# Varying a nanobody against a RidA family protein

The surface this nanobody covered on its target, a RidA family protein, was largely helical, with exposed nonpolar side chains lying among charged ones and with a loop and a strand alongside. Nothing was assayed: the structures and every effect on binding were predicted by a model.

Target sequence: MSLELINPADLPVPEMYTQVVIATGSKLVFISGQQPEDTNGKLVGHGDFAAQARLSFANLGRALSAAGARPDQVCKITIYIVGYNRDEHVPIIETEQISLFGDHKPANVIVGVAIMSPGYLIEVDAIAVI

Starting nanobody: EVQLVESGGGLVQPGGSLRLSCAASGRTDNIHLMAWYRQAPGKGRELVAGITSKGKLFYADSVKGRFTISRDNAKNTLYLQMNSLRPEDTAVYYCAAFKYIDDGPQYHMGDTKIYWGQGTLVTVSS

Co-folded model of the target and the binder:
């Protein structure tokens, strides 16, 4: 498999994501939205966005491992945040992205949502290719 | 246009303490996050601790309760107080500053420029 990461000359060059990712491989891996839940499905970090982001990204890592995918094979992530505010949320997301992906920069979108299930502040899904 | 200079690394025995400093200079407006990262030999770079411009603190699980991040806004200096040091804390420690370089609206994931220091070595061994 291979990923080609492209930042076209007529778009800005971001440091936390890549504008275009072209993936070639044998298997598409679709990861359902990962929530800040323990193995029993209980919310961890009620009222604490940083704790919830930590666990949602950790659960994303667990889901990737279950598929036999490494973080550097991830093409795209989508991050859903209740009441999205750049100054409140982006610094925390950046730390979790670097912790999971290191220097790898998937294509990325953050989507602000009005509500999720009670107490849930974040959910993260991903697409990878093996 | 942001320069970061780390200091305070060195050799220390297990159970010891060190205090790391990171002095920031240059165009430090719009820095929304400062953090300490570390890289041990043969490993990837990992987050140790961070502080947002609004004062929110966060720590890696492996250092929680032992390390304290703090910031002196008057001196533009980030600190990491490291107590109860263990051999597994041995690494090069890097200071990082995350700066917005666009003027996008608050609902927009802005472009971030990441500035890194050159690192300071911490060795924990008897």
């Amino acid at each position: 498999m291979s990923l080609e990461l492209i930042n076209p000359a007529d778009l800005p060059v971001p440091e936390m994501y890549t504008q275009v990712v072209i993936a070639t491989g044998s298997k598409l891996v679709f990861i359902s939205g990962q929530q800040p839940e323990d193995t029993n499905g209980k919310l961890v970090g009620h009222g604490d966005f940083a704790a919830q982001a930590r666990l949602s990204f950790a659960n994303l890592g667990r889901a990737l491992s279950a598929a036999g995918a490494r973080p550097d094979q991830v093409c795209k992530i989508t991050i859903y945040i209740v009441g999205y505010n750049r100054d409140e949320h982006v610094p925390i997301i950046e730390t979790e992205q670097i912790s999971l992906f290191g220097d790898h920069k998937p294509a990325n979108v953050i989507v602000g949502v009005a509500i999720m299930s009670p107490g849930y502040l974040i959910e993260v899904d991903a697409i990878a290719v093996i | 246009e942001v320069q970061l200079v780390e200091s305070g690394g060195g050799l220390v025995q297990p159970g010891g303490s060190l205090r790391l400093s990171c002095a920031a200079s240059g165009r430090t407006d719009n820095i929304h996050l400062m953090a300490w990262y570390r890289q041990a030999p043969g490993k990837g770079r990992e987050l140790v601790a961070g502080i947002t411009s609004k004062g929110k603190l966060f720590y890696a699980d492996s250092v929680k309760g032992r390390f304290t991040i703090s910031r002196d806004n008057a001196k533009n200096t980030l600190y990491l107080q490291m107590n109860s040091l263990r051999p597994e804390d041995t690494a090069v420690y890097y200071c990082a500053a995350f700066k917005y370089i666009d003027d996008g609206p608050q609902y927009h994931m802005g472009d971030t420029k990441i500035y890194w220091g050159q690192g300071t070595l911490v060795t924990v061994s008897s």

Residues are numbered sequentially along each chain, not by an antibody scheme. At the start, the binder's CDR1, CDR2 and framework covered target Pro91, Thr95 and Ile98, while CDR3 reached target Glu15, Arg86 and Glu94. Each variant was compared with its parent, the best design up to that point.

## His108 to Trp

Changing His108 to Trp in CDR3 left predicted affinity about the same. Both rings only grazed target Tyr84 and Arg86, so the larger one found no extra surface to cover. Binder Asp102 lost its salt bridge to target Arg86 at no evident net cost. The mutation was not kept.

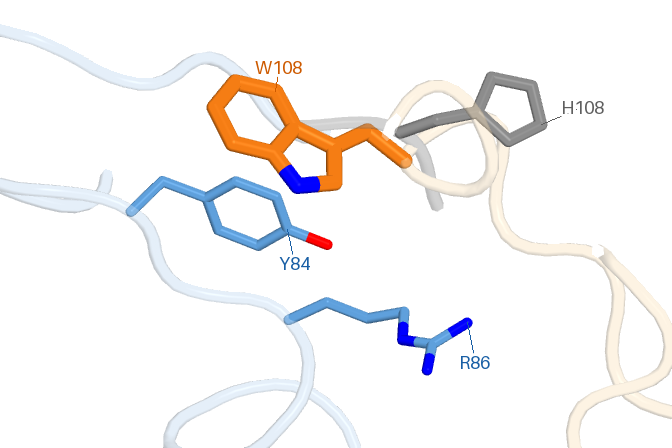
His108 to Trp beside target Tyr84 and Arg86, with the old side chain gray, the new one orange and target residues blue. Each close-up shows one of several predicted models, with close polar atoms joined by dashes; the description keeps to bonds found in a majority of the models.

## Lys54 to Ser, Phe98 to Leu, Gln106 to Leu and Thr112 to Val

This variant, with one mutation in CDR2 and three in CDR3, was predicted to bind more weakly and was dropped. It could not be placed reliably on the target, leaving only the parent's contacts as clues.

Binder Lys54 had merely brushed target Asp87, but Phe98 had rested against target Glu94 and Ile98. Binder Gln106 had hydrogen-bonded to target Asn85, and binder Thr112 to target Glu94. Leucine and valine side chains cannot make such bonds, which may have contributed, though no single mutation could be blamed.

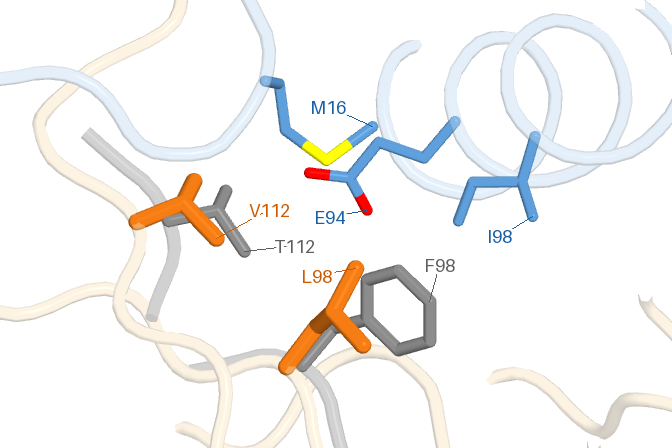
Thr112 to Val and Phe98 to Leu, with target Met16, Glu94 and Ile98.

## Thr52 to Val

The CDR2 mutation Thr52 to Val was predicted to bind about as tightly as the parent. Valine has a methyl in place of threonine's hydroxyl, and these similarly shaped residues both lay against target Pro91. Binder Phe58 lost contact with target Thr95. The parent stayed.

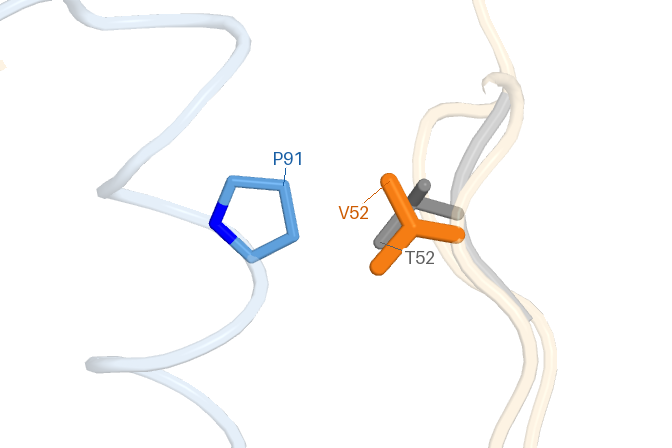
Thr52 to Val next to target Pro91.

## Gly110 to His

Replacing Gly110 with His in CDR3 brought no clear predicted gain or loss. Glycine had scarcely reached target Arg86, whereas histidine settled against target Tyr17. A new contact was evidently not enough in itself, and glycine remained.

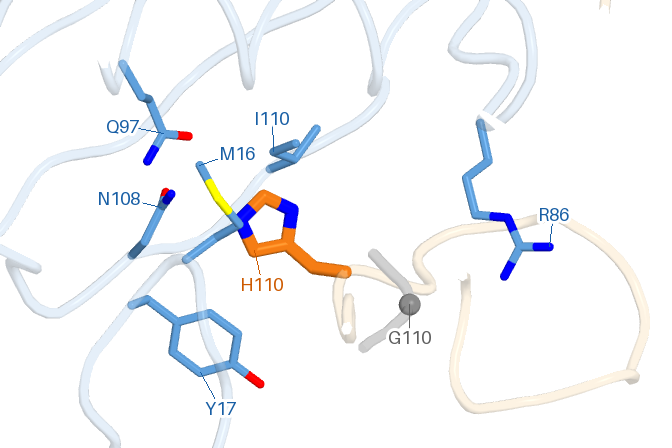
Gly110 to His among target Met16, Tyr17, Arg86, Gln97, Asn108 and Ile110.

## Pro105 to Glu

With Pro105 changed to Glu in CDR3, predicted affinity was essentially unchanged. Neither residue held a lasting contact with the target, which probably explains why the added charge mattered little. Binder Phe58 again came away from target Thr95, and the parent was retained.

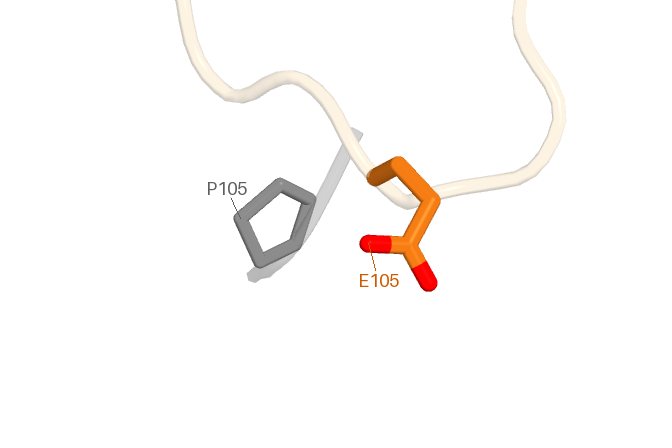
Pro105 to Glu, with no target residue near enough to draw.

## Tyr100 to Trp, Gly104 to Tyr, Gly110 to Trp and Ile114 to Met

Together these CDR3 mutations gave a predicted gain, and the variant became the parent. Where glycine had offered no side chain, binder Trp110 spread across target Met16, Tyr17, Val90, Ile93, Glu94, Gln97, Asn108 and Ile110. Its broad indole ring bridged loop, helix and strand, as the smaller histidine had not.

Binder Trp100 kept tyrosine's packing against target Arg86 and Val90 but lost its hydrogen bond to the Arg86 backbone, and the salt bridge from binder Asp102 also went. Binder Tyr104 made no persistent contact, while Met114 lay more fully against target Glu15 than isoleucine had. Trp110 was the likeliest source of the gain, although it was never tested alone.

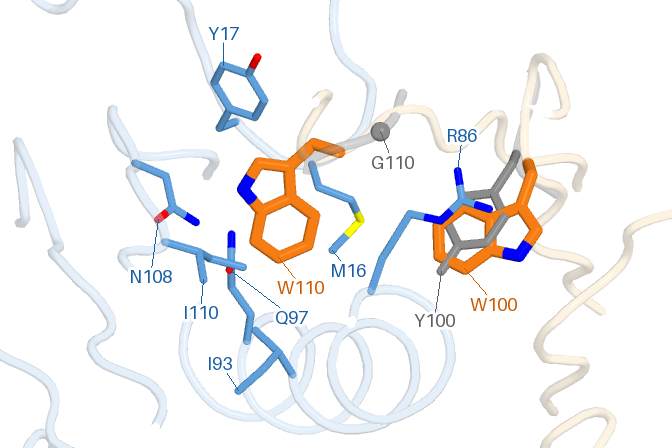
Gly110 to Trp and Tyr100 to Trp, with target Met16, Tyr17, Arg86, Ile93, Gln97, Asn108 and Ile110.

## Met109 to Trp and Lys113 to His

Predicted affinity was lower with this CDR3 pair, which was discarded. Binder Met109 had lain against target Val109 and Ile110; tryptophan instead met target Arg86, adding a backbone hydrogen bond. Binder His113 hydrogen-bonded to target Glu15 but, being mostly uncharged, did not replace lysine's salt bridge.

New contacts appeared elsewhere, including binder Tyr107 against target Pro12, yet binder Trp110 withdrew from target Met16, Glu94 and Asn108. Either the disturbed packing or the missing charge could have caused the loss.

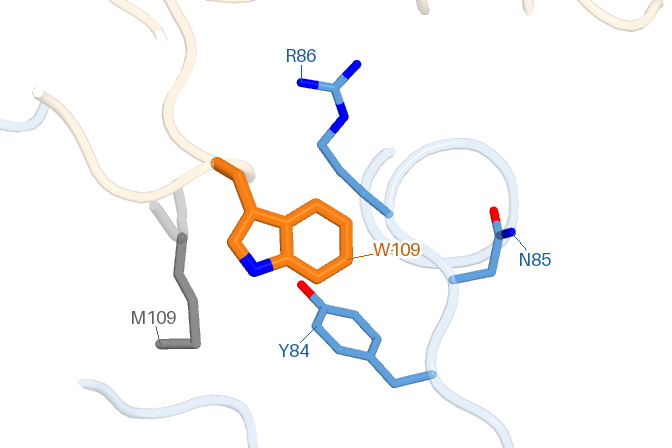
Met109 to Trp near target Tyr84, Asn85 and Arg86, with the old binder laid onto the new pose.

## Thr52 to Ile

Mutating Thr52 to Ile in CDR2 made little difference to predicted binding. Threonine only skimmed target Pro91 in this parent, and the longer isoleucine packed against it. As with valine, a more hydrophobic residue here offered no clear advantage, so threonine stayed.

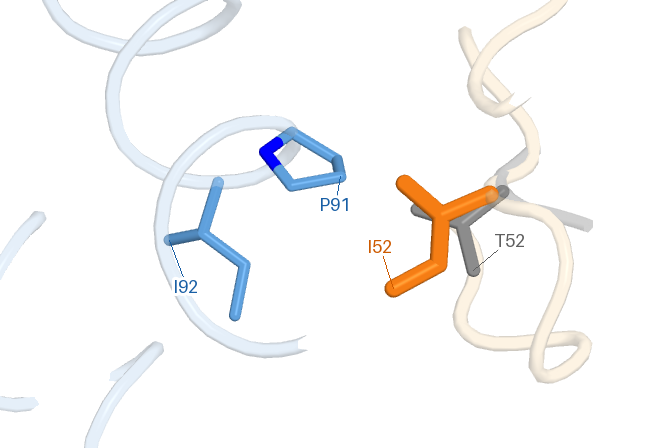
Thr52 to Ile beside target Pro91 and Ile92.

## Trp100 to Gln

The single CDR3 mutation Trp100 to Gln caused a large predicted loss and was rejected. Tryptophan had covered target Arg86 and Val90, whereas the glutamine variant yielded no dependable model of the complex. Tyrosine had covered the same residues, suggesting that this site favored an aromatic face, which can lie along an arginine and shield a valine better than a flexible amide can.

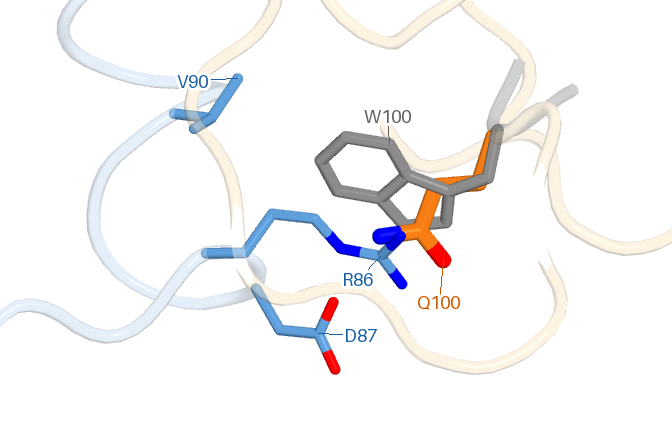
Trp100 to Gln with target Arg86, Asp87 and Val90, the variant laid onto the earlier design's pose.

## Met114 to Ile

Changing Met114 to Ile restored the starting residue at this CDR3 position, and the variant was predicted to bind more tightly. Both side chains rested against target Glu15, so the local contact did not explain the gain.

Elsewhere, binder Leu47 reached target Ile98, binder Phe58 traded target Ile92 for Arg54, and binder His32 lost its packing against target Glu94. The stiffer, branched isoleucine may have adjusted how the nanobody sat. This variant became the parent, showing that a favorable group of mutations can include one worth undoing.

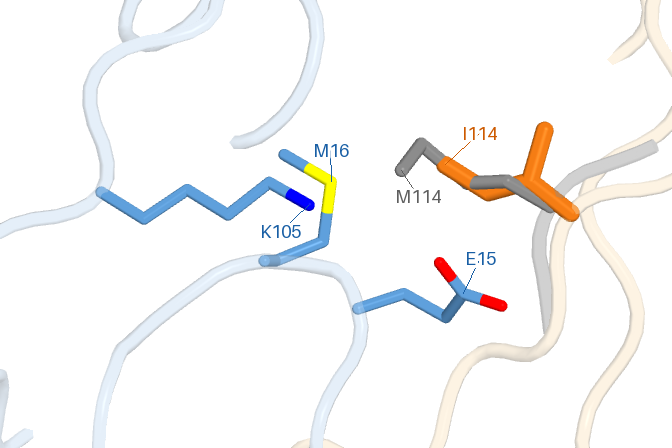
Met114 to Ile near target Glu15, Met16 and Lys105.

## Pro105 to Ala and Gln106 to Leu

This CDR3 variant was predicted to bind much more weakly and was set aside. No trustworthy bound arrangement emerged. In the parent, the two residues had only fringe contact around target Asn85, Arg86 and Asp87, too little to explain the result. An altered loop shape was one possibility. Both variants containing Gln106 to Leu fared poorly, but neither isolated it.

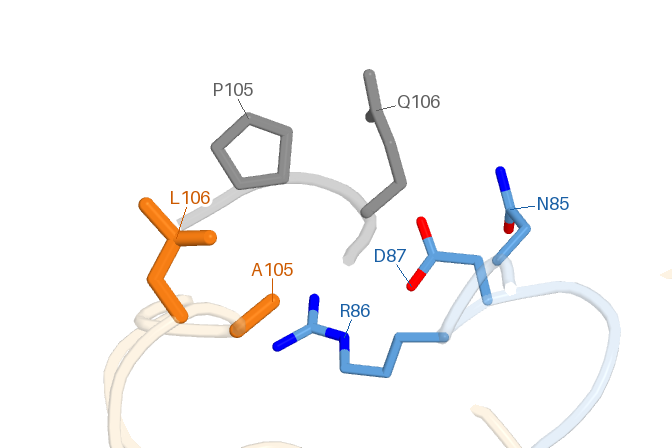
Gln106 to Leu and Pro105 to Ala with target Asn85, Arg86 and Asp87, the variant laid onto the earlier design's pose.

## Tyr104 to Leu and Thr112 to Asp

A large predicted loss followed these two CDR3 mutations, and neither was kept. Binder position 104 remained at the margin of target Arg86. Binder Thr112, however, had packed against and hydrogen-bonded to target Glu94, and aspartate put a negative charge beside that carboxylate. Repulsion in place of a hydrogen bond was the most plausible cause, though the paired mutation left this unproven.

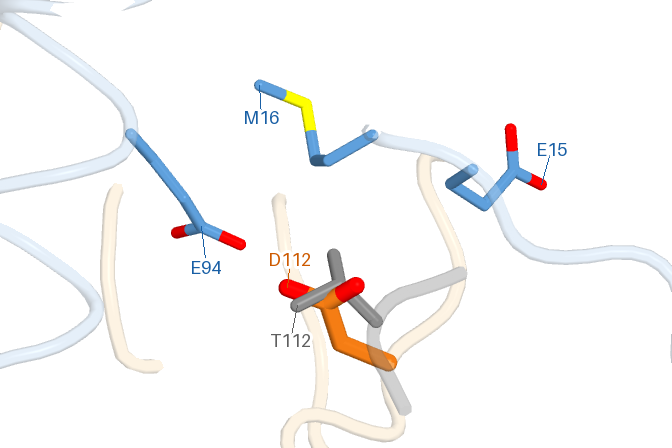
Thr112 to Asp with target Glu15, Met16 and Glu94.

## Phe58 to Leu, Phe98 to Gly, Trp110 to Arg and Lys113 to Arg

Predicted affinity was far lower for this combination of CDR2 and CDR3 mutations, so the parent stood. Binder Arg110 gave up tryptophan's broad packing and its hydrogen bond to target Glu94, and brought a positive charge close to target Arg86. Binder Gly98 lacked the ring that had covered target Glu94 and Ile98, and binder Leu58 made only glancing contacts. Binder Arg113 preserved the salt bridge to target Glu15.

The whole nanobody also shifted. Lost packing and charge repulsion probably both contributed, but their shares could not be separated.

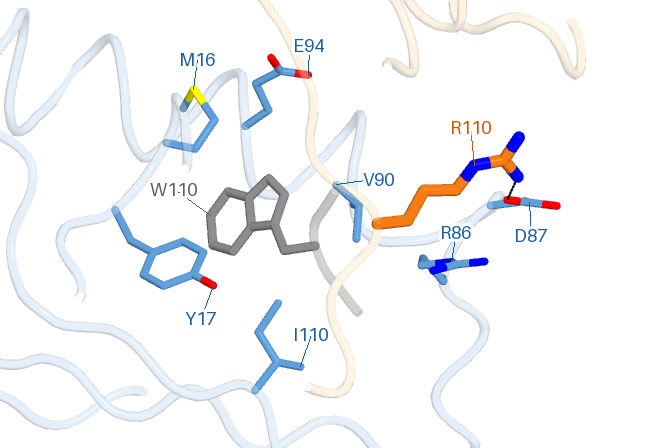
Trp110 to Arg among target Met16, Tyr17, Arg86, Asp87, Val90, Glu94 and Ile110.

## His32 to Leu and Ile114 to Arg

Pairing His32 to Leu in CDR1 with Ile114 to Arg in CDR3 produced a large predicted loss. The variant had no reliable placement and was not carried forward. Binder His32 had sat against target Pro91 and hydrogen-bonded to target Glu94, a bond leucine cannot supply. Binder Ile114 had lain against target Glu15. Arginine might seem a natural partner for that glutamate, but any benefit did not rescue the pair.

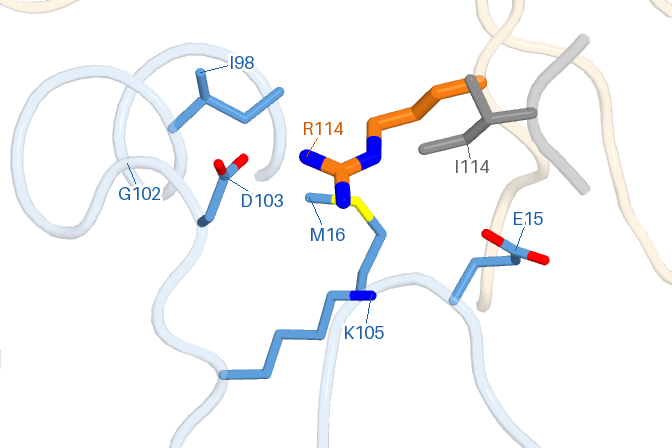
Ile114 to Arg with target Glu15, Met16, Ile98, Gly102, Asp103 and Lys105.

## Tyr104 to Pro

Predicted binding held roughly level when Tyr104 in CDR3 became Pro. Tyrosine had hardly touched target Arg86, and proline made no stable contact. Tolerance of such different residues suggested that this position contributed little. Tyrosine was retained.

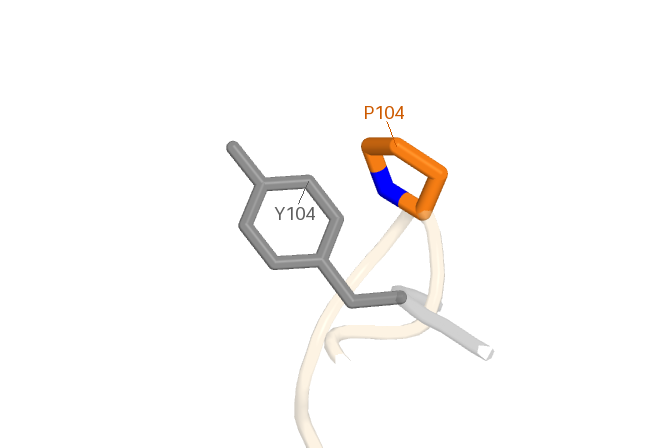
Tyr104 to Pro, with the old binder laid onto the new pose and no target residue close enough to draw.

## Phe58 to Leu and Phe98 to His

With Phe58 to Leu in CDR2 and Phe98 to His in CDR3, the variant was predicted to bind much more tightly, and both mutations were kept. Binder Phe98 had packed against target Glu94 and Ile98; histidine retained a ring but offered the glutamate a hydrogen bond. Binder Leu58 rested on target Ile92, whereas phenylalanine had contacted target Arg54, Thr95 and Ser99.

In the framework, Leu47 gained a backbone hydrogen bond to target Ser99, and Trp116 replaced it against target Ile98. Binder Leu33 and Thr52 lost their packing on the helix. A polar partner for target Glu94 was an appealing explanation, but a better fit of leucine could also have mattered. Leucine's earlier appearance, alongside three other mutations, said little about its own effect.

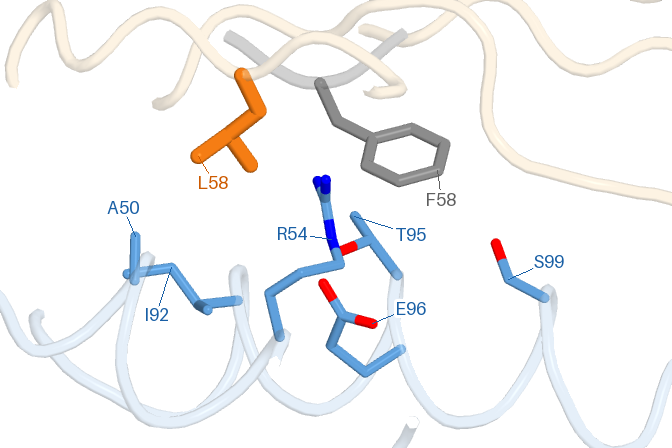
Phe58 to Leu with target Ala50, Arg54, Ile92, Thr95, Glu96 and Ser99.

## The resulting design

That last variant was the best overall, with a confidently modelled interface and far higher predicted affinity than the start. It carried Phe58 to Leu, Phe98 to His, Tyr100 to Trp, Gly104 to Tyr and Gly110 to Trp.

Final nanobody: EVQLVESGGGLVQPGGSLRLSCAASGRTDNIHLMAWYRQAPGKGRELVAGITSKGKLLYADSVKGRFTISRDNAKNTLYLQMNSLRPEDTAVYYCAAHKWIDDYPQYHMWDTKIYWGQGTLVTVSS

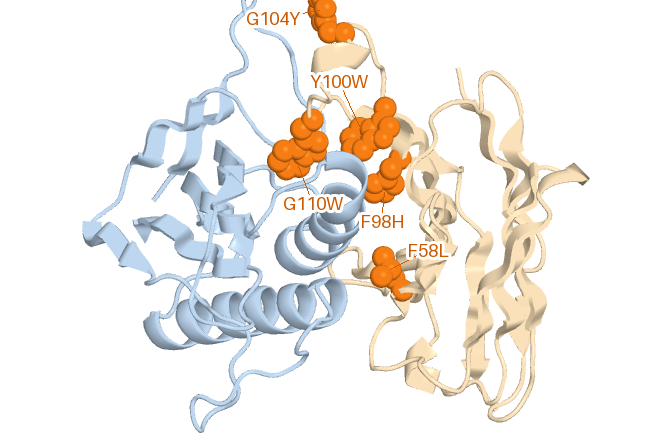
The final complex, with the target pale blue, the binder pale orange and side chains that differ from the start as orange spheres.

## What this target wants from a binder

The predictions favored large aromatic residues at two binder positions: 100, against target Arg86 and Val90, and 110, where tryptophan reached target Met16, Tyr17, Asn108 and Ile110. They also favored surrounding target Glu94 with hydrogen-bond donors, supplied by binder His32, His98, Trp110 and Thr112. Around this core, the best design paired binder Lys113 with target Glu15 and binder Leu58 with target Ile92, and isoleucine was preferred to methionine at binder position 114. Of these preferences, only those at 100 and 114 rested on single mutations.

The predictions argued against a flexible polar residue at binder position 100 and, from combined mutations, against an acid near target Glu94, an arginine at binder position 110, or nonpolar replacements for hydrogen-bonding residues. Single mutations at binder positions 52, 104, 105 and 108 made little predicted difference.